User: Which surface of the target does this minibinder cover? The target is an SP-RING-type domain-containing protein from Amblyomma americanum.

Target sequence: MFLPTCASCGVQVSLDCPLAQRTINIPCRGVRCGHAQCFDVYSYLGCHEATLEPSWCCPVCREKVFVQDIRVDVFTLNILIRAGARFNAVELRADGSCEFPTSGDDRNVSGGKDSSAKAEAAP

Starting binder: NPEERLQRFIAKISFLWNKAEEAFKENKSSELREDYRKIRRGFIQLFKAILEEIKKVAEEEQKQ

The two are predicted to dock like this:
Amino acid sequence: MFLPTCASCGVQVSLDCPLAQRTINIPCRGVRCGHAQCFDVYSYLGCHEATLEPSWCCPVCREKVFVQDIRVDVFTLNILIRAGARFNAVELRADGSCEFPTSGDDRNVSGGKDSSAKAEAAP
Amino acid sequence: NPEERLQRFIAKISFLWNKAEEAFKENKSSELREDYRKIRRGFIQLFKAILEEIKKVAEEEQKQ
Repeated sequence: MFLPTCASCGVQVSLDCPLAQRTINIPCRGVRCGHAQCFDVYSYLGCHEATLEPSWCCPVCREKVFVQDIRVDVFTLNILIRAGARFNAVELRADGSCEFPTSGDDRNVSGGKDSSAKAEAAP
Repeated sequence: NPEERLQRFIAKISFLWNKAEEAFKENKSSELREDYRKIRRGFIQLFKAILEEIKKVAEEEQKQ
């Protein structure tokens, strides 16, 4: 997983925590992490509460992330709030914009007059 | 600003947290083990309380 190399290219990032394997509650990265992928602060702290000698390693890149190195990623937090439980990924672009995957099946958005027609609207 | 409050909290407790961890690693007696566990639990609970406030502020901003 690499940062975008052009202005129009995006990098898809998971909204699921690689440590807990469930939706990130509050996203964070370590100060030395070189990746966009976040992990959940609650899950990371929970591992350290359960173990007297925790490794303090990022679950994504394995760099050391001590307590003082934790950085809450507010940008990703706002994306998670917008996503609600509807999306498990987001595309991040180099200009700072983000888009949810274009599944074409936003059935909760009233695009038609009849809810029974939900499957046939895809291009 | 809860993000700044979190960073100030981390700065204040990181010294104490690291000292407690060093003391436990130097002497892994059952007495120090229990004290260390209690200290960590307390810091983690305070950390979580600030994180909840960060989330509440972010959620309220998106309602506006």

Reply: The binder's two helices cover a largely hydrophobic stretch of the target, running from the loop around Leu52, past Leu45, Tyr42 and Val67, to Leu77 and Ile81. Every structure and outcome here comes from computation, not measurement. Each mutant alters the binder and is compared with the working design, the best so far.

User: What does p.Arg33Phe + p.Phe47Met + p.Lys55Ile do? In the target, Arg33 touches Leu52, Phe47 meets Leu45, Val67 and Ile70, and Lys55 lies against Ile26 and hydrogen-bonds to Asn25.

Reply: It is predicted to be damaging. No reliable binding pose emerges, so the cause is uncertain, though isoleucine cannot make lysine's hydrogen bond.

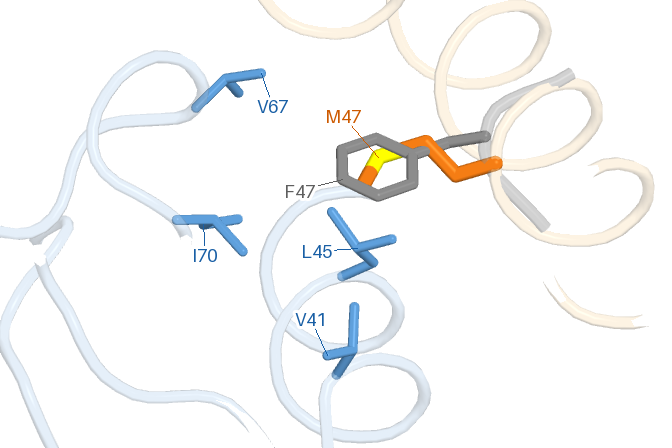
The p.Phe47Met replacement, overlaid on the earlier pose near target Val41, Leu45, Val67 and Ile70, with the old side chain gray, the new orange and target residues blue. Each close-up shows one of several predicted models, with close polar atoms joined by dashes; the description keeps to bonds found in a majority of the models.

User: And p.Gln7Glu + p.Arg37Ala + p.Gln62Ala? Gln7 grazes target Ile70 and Arg71, Arg37 rests on target Leu52, and Gln62 touches target Ile81 and hydrogen-bonds to the Asn78 backbone.

Reply: The set is predicted to be tolerated. Glu7 has no lasting contact, and the alanines only brush target Leu52 and Ile81, suggesting the original contacts contribute little.

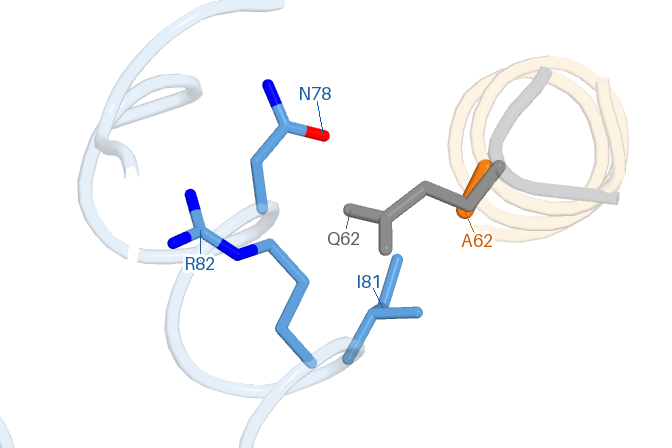
The p.Gln62Ala replacement beside target Asn78, Ile81 and Arg82.

User: What about p.Ser14Asn + p.Glu52Asp + p.Gln62Met? Ser14 touches target Gln68, Glu52 hydrogen-bonds to target Tyr42, and Gln62 meets target Asn78 and Ile81.

Reply: This too is predicted to be tolerated. Asn14 and Asp52 preserve their contacts, while Met62 lies against target Asn78, Ile81 and Arg82. Binder Gln7 gains a hydrogen bond to the target's Ile70 backbone, and binder Tyr36 leaves target Leu52. Gains and losses may cancel.

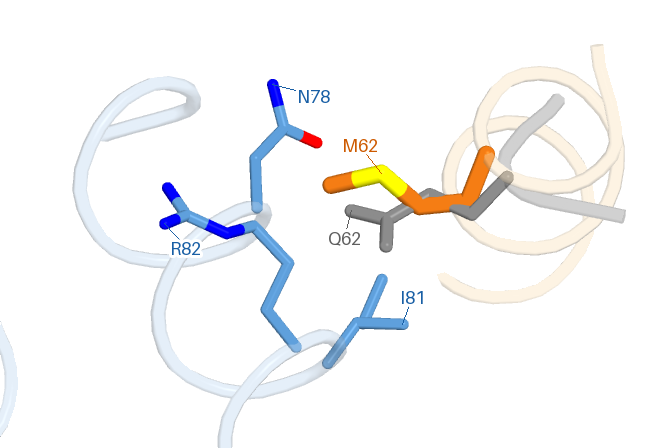
The p.Gln62Met replacement beside target Asn78, Ile81 and Arg82.

User: What if p.Gln62Ala comes alone, replacing the side chain that meets target Asn78 and Ile81?

Reply: Alone, it is predicted to be tolerated. Alanine hardly reaches Ile81 and loses the hydrogen bond, which therefore seems dispensable.

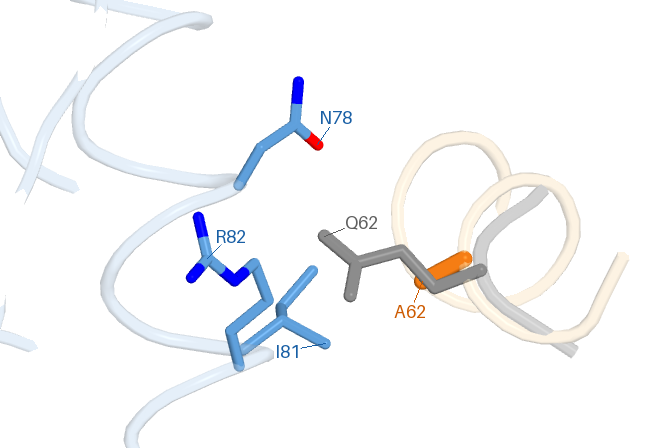
The single p.Gln62Ala replacement near target Asn78, Ile81 and Arg82.

User: How does p.Glu3Leu + p.Ile13Glu + p.Glu52Pro fare? Glu3 touches target Val74, Ile13 has no stable target contact, and Glu52 hydrogen-bonds to target Tyr42.

Reply: It is predicted to be advantageous and becomes the working design. Leu3 grazes target Val72 and Val74, Glu13 stays clear, and Pro52 skims target Tyr42. Binder Phe43 now meets target Val67, and binder Ile54 takes over from Leu6 against target Val72. Proline often bends helices and might reseat this one, but no single replacement can be credited.

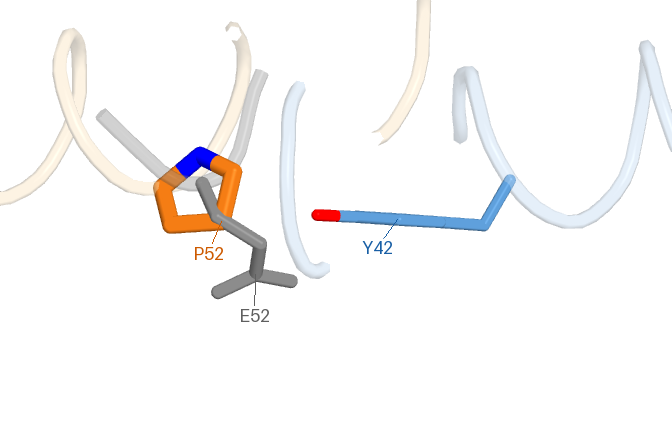
The p.Glu52Pro replacement next to target Tyr42.

User: Consider p.Gln7Arg + p.Ser14Asp + p.Arg40Lys. Gln7 now hydrogen-bonds to target Arg71, Ser14 touches target Gln68, and Arg40 hydrogen-bonds to the backbone of target His48, Glu49 and Thr51.

Reply: The combination is predicted to be damaging. Arg7 puts a positive charge near target Arg71, Asp14 keeps its contact, and Lys40 bonds to the backbone of target Thr51 and Leu52 instead. Repulsion could be responsible, as could losing arginine's broad hydrogen-bonding group at position 40.

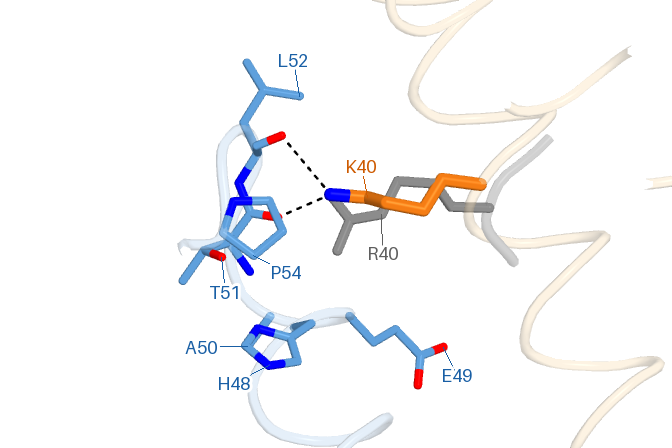
The p.Arg40Lys replacement by target His48, Glu49, Thr51 and Leu52.

User: What happens with p.Tyr36Phe + p.Leu51Val? Tyr36 touches target Leu52, and Leu51 nestles among target Ile26, Val41 and Tyr42.

Reply: The pair is predicted to be severely damaging, leaving no trustworthy pose. Valine is shorter and less suited to helices, so it may underfill that hydrophobic patch, although tyrosine's lost hydroxyl could also matter.

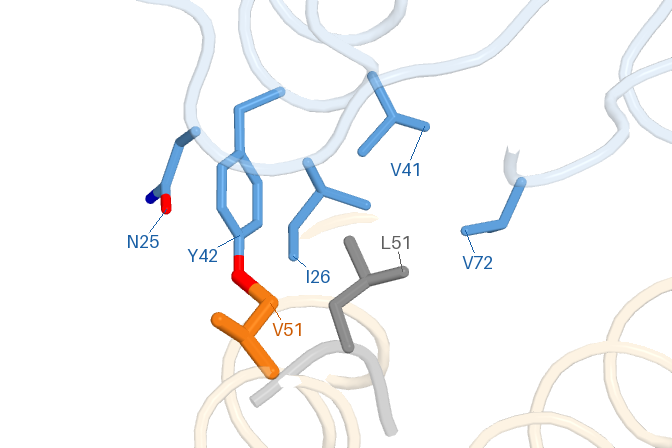
The p.Leu51Val replacement among target Ile26, Val41 and Tyr42.

User: And p.Trp17Leu? Trp17 lies against target Trp56 and Val67.

Reply: This replacement is predicted to be strongly advantageous and joins the working design. Leu17 keeps only the Val67 contact. Binder Tyr36 and Arg40 now reach target Pro54, and binder Gln62 rests against target Asn78. Binder Phe24 and Tyr36 leave target Leu52, and Gln7 loses its bond to target Arg71. Removing the bulky ring may let the helices settle more comfortably.

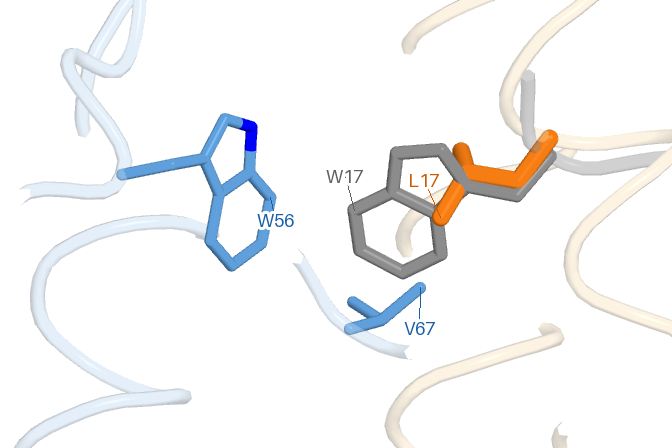
The p.Trp17Leu replacement beside target Trp56 and Val67.

User: What about p.Phe43Val + p.Phe47Ile + p.Glu59Gln? In the target, Phe43 touches Val67, Phe47 covers Val41, Leu45 and Ile70, and Glu59 touches Ile81.

Reply: These are predicted to be tolerated. Val43 loses contact, Ile47 retains only target Leu45, and Gln59 stays on target Ile81. New contacts, binder Ile10 with target Val67 and binder Arg41 with target Glu49, may compensate.

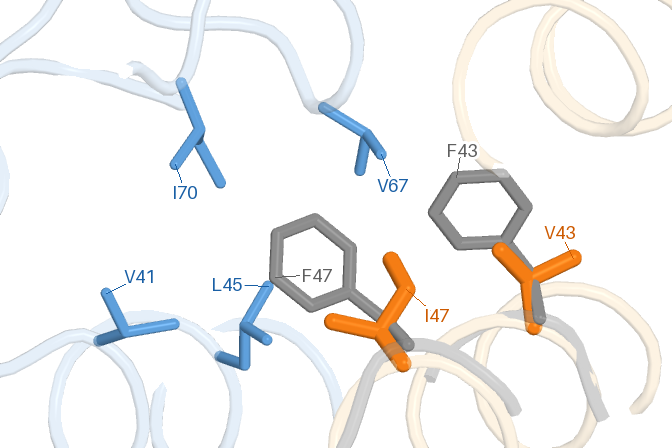
The p.Phe43Val + p.Phe47Ile replacements near target Val41, Leu45, Val67 and Ile70.

User: How about p.Glu21Ile + p.Arg33Asp + p.Glu59Lys? Glu21 grazes target Trp56, Arg33 touches target Leu52, and Glu59 touches target Ile81.

Reply: Together they are predicted to be very damaging, and the binder finds no credible placement. Two charges are reversed and one removed, so electrostatics may be involved, but the contacts identify no culprit.

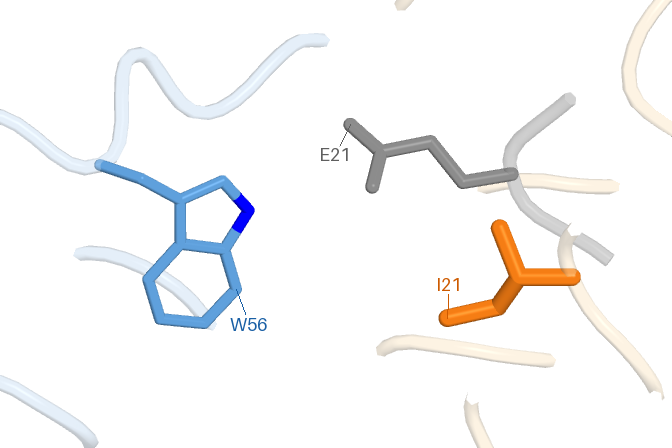
The p.Glu21Ile replacement, overlaid on the earlier pose near target Trp56.

User: What does p.Ile54Thr do? Ile54 sits against target Val72.

Reply: It is predicted to be highly damaging. Thr54 leaves Val72 and only brushes target Leu77. A smaller, polar side chain probably covers this hydrophobic spot poorly.

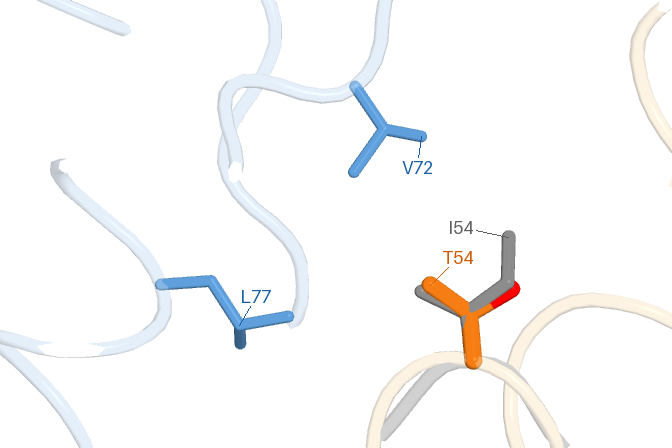
The p.Ile54Thr replacement near target Val72 and Leu77.

User: And p.Lys55Glu? Lys55 hydrogen-bonds to target Asn25 and lies along target Ile26.

Reply: The swap is predicted to be severely damaging, with no dependable pose. Lysine offers a long nonpolar stem and a hydrogen-bond donor at its tip, whereas glutamate is shorter, negative and no donor. Losing that pairing might also explain the earlier mutant containing Ile55.

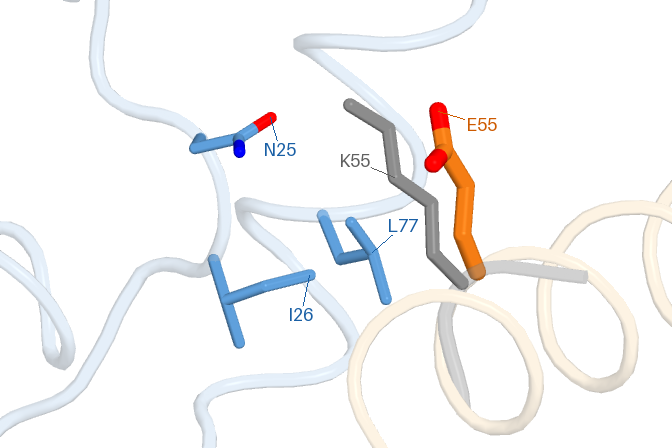
The p.Lys55Glu replacement near target Asn25, Ile26 and Leu77.

User: What of p.Arg40Asn + p.Phe47Leu? Arg40 bonds to the backbone of target His48, Glu49 and Thr51 and touches Pro54, while Phe47 covers target Val41, Leu45 and Ile70.

Reply: This mutant is predicted to be heavily damaging. Asn40 loses those bonds and merely skims target Trp56 and Val67, and Leu47 retains only target Leu45. Ile47 had the same reduced contact in a tolerated mutant, so suspicion falls on asparagine's short reach, without proof.

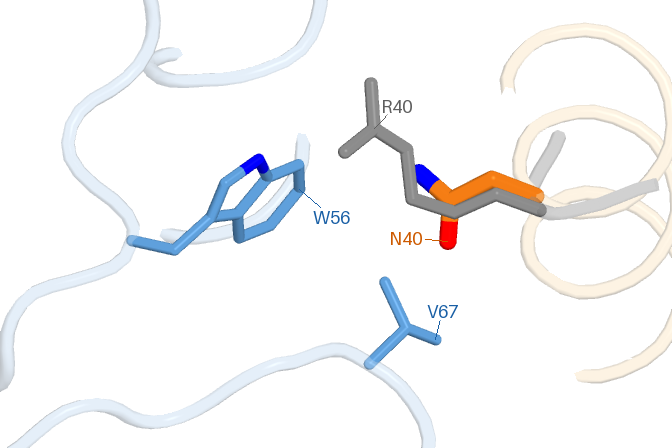
The p.Arg40Asn replacement near target Trp56 and Val67, with the earlier binder overlaid on the new pose.

User: How does p.Phe43Ile fare? Phe43 touches target Val67.

Reply: It is predicted to be strongly damaging. Ile43 has no lasting target contact, although binder Phe47 picks up Val67. Val43 also lost contact, yet was tolerated alongside other replacements, so that loss alone does not explain the outcome.

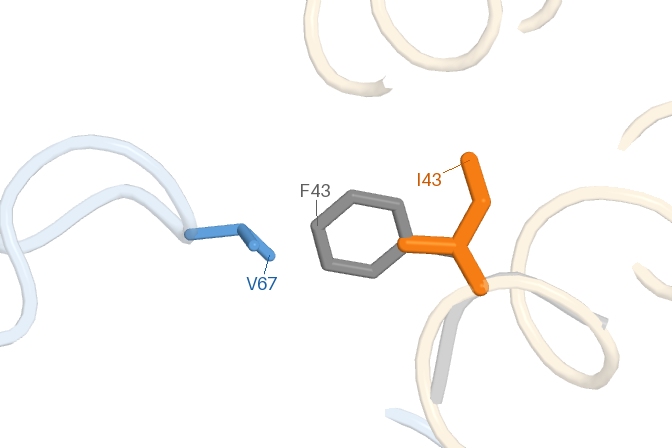
The p.Phe43Ile replacement beside target Val67.

User: And p.Arg33Gln? Arg33 rests on target Leu52.

Reply: Glutamine is predicted to be tolerated. It still touches Leu52, suggesting that this contact needs no positive charge.

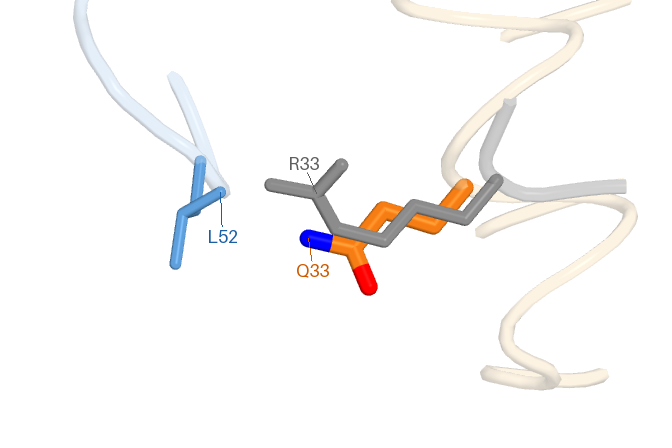
The p.Arg33Gln replacement beside target Leu52.

User: What about p.Ile10Gln + p.Gln45Arg? Ile10 touches target Gln68, and Gln45 has no stable target contact.

Reply: The pair is predicted to be advantageous and enters the working design. Gln10 hydrogen-bonds to the backbone of target Val67 and Ile70, while Arg45 stays off the interface. An amide satisfying exposed backbone groups is the likelier reason, though neither replacement is seen alone.

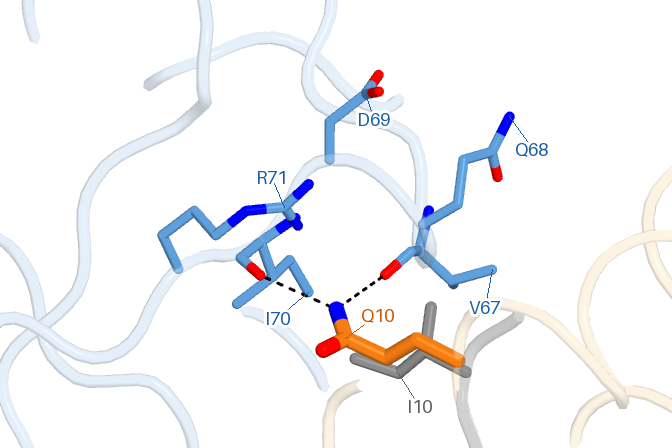
The p.Ile10Gln replacement by target Val67, Gln68 and Ile70.

User: What does p.Leu3Lys do? Leu3 grazes target Val72 and Val74.

Reply: It is predicted to be tolerated. Lys3 lies against target Val74. Binder Tyr36 hydrogen-bonds to target Trp56, binder Arg40 trades packing against target Glu49 for Trp56, and binder Lys25 nears the like-charged target Lys64. These shifts may offset one another.

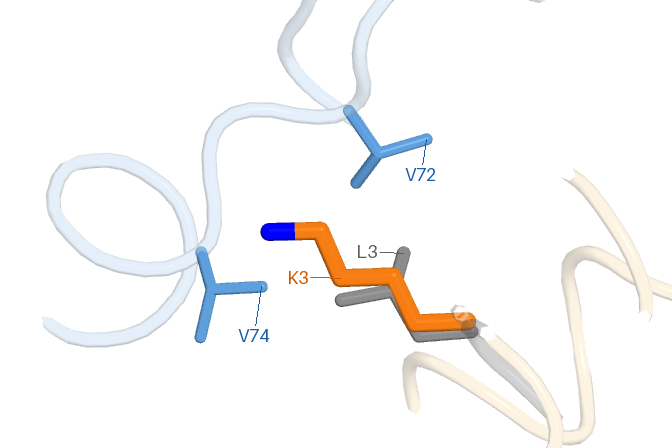
The p.Leu3Lys replacement near target Val72 and Val74.

User: And p.Ser14Gly + p.Glu21Gln? Ser14 touches target Gln68, and Glu21 brushes target Pro54 and Trp56.

Reply: The combination is predicted to be damaging. Gln21 gains a hydrogen bond to target Trp56, but Gly14 only skims target Val67 and Gln68, and binder Arg40 leaves target Pro54. Glycine may loosen the helix, though the two effects cannot be separated.

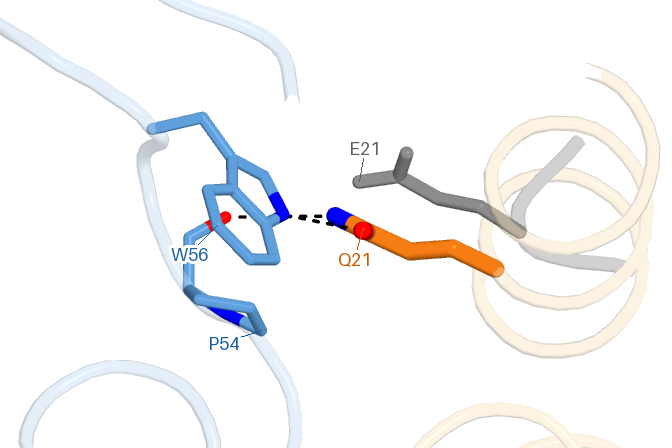
The p.Glu21Gln replacement near target Pro54 and Trp56.

User: Which design is best overall?

Reply: The working design carrying p.Glu3Leu + p.Ile10Gln + p.Ile13Glu + p.Trp17Leu + p.Gln45Arg + p.Glu52Pro. It is predicted to be far better than the start, with a confidently modelled interface.

Final binder: NPLERLQRFQAKESFLLNKAEEAFKENKSSELREDYRKIRRGFIRLFKAILPEIKKVAEEEQKQ

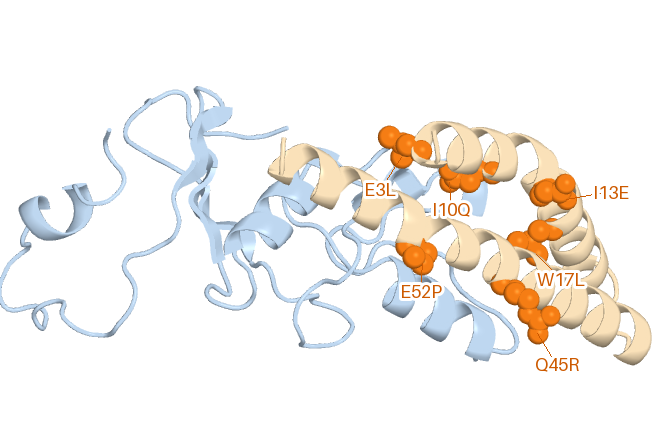
The final complex, with the target pale blue, the binder pale orange and side chains differing from the start as orange spheres.

User: So what does this target want from a binder?

Reply: The predictions favor a hydrophobic face bordered by polar anchors. Single replacements support binder Ile54 against target Val72, Phe43 and the moderately sized Leu17 against target Val67, and Lys55 reaching target Asn25 and Ile26.

Combined replacements point, less firmly, to binder Leu51 among target Ile26, Val41 and Tyr42, and to long hydrogen-bonding side chains aimed at the target's backbone: Arg40 at His48, Glu49 and Thr51, and Gln10 at Val67 and Ile70. Binder Phe47 covers target Val41, Leu45 and Ile70, though isoleucine can serve in one combination. Binder positions 3, 37 and 62 appear forgiving, and 33 accepts glutamine.

In the binder, the predictions argue against tryptophan at 17, isoleucine at 43, threonine at 54 and glutamate at 55. More tentatively, they discourage shortening residues 40 or 51, glycine at 14, and a positive charge facing target Arg71.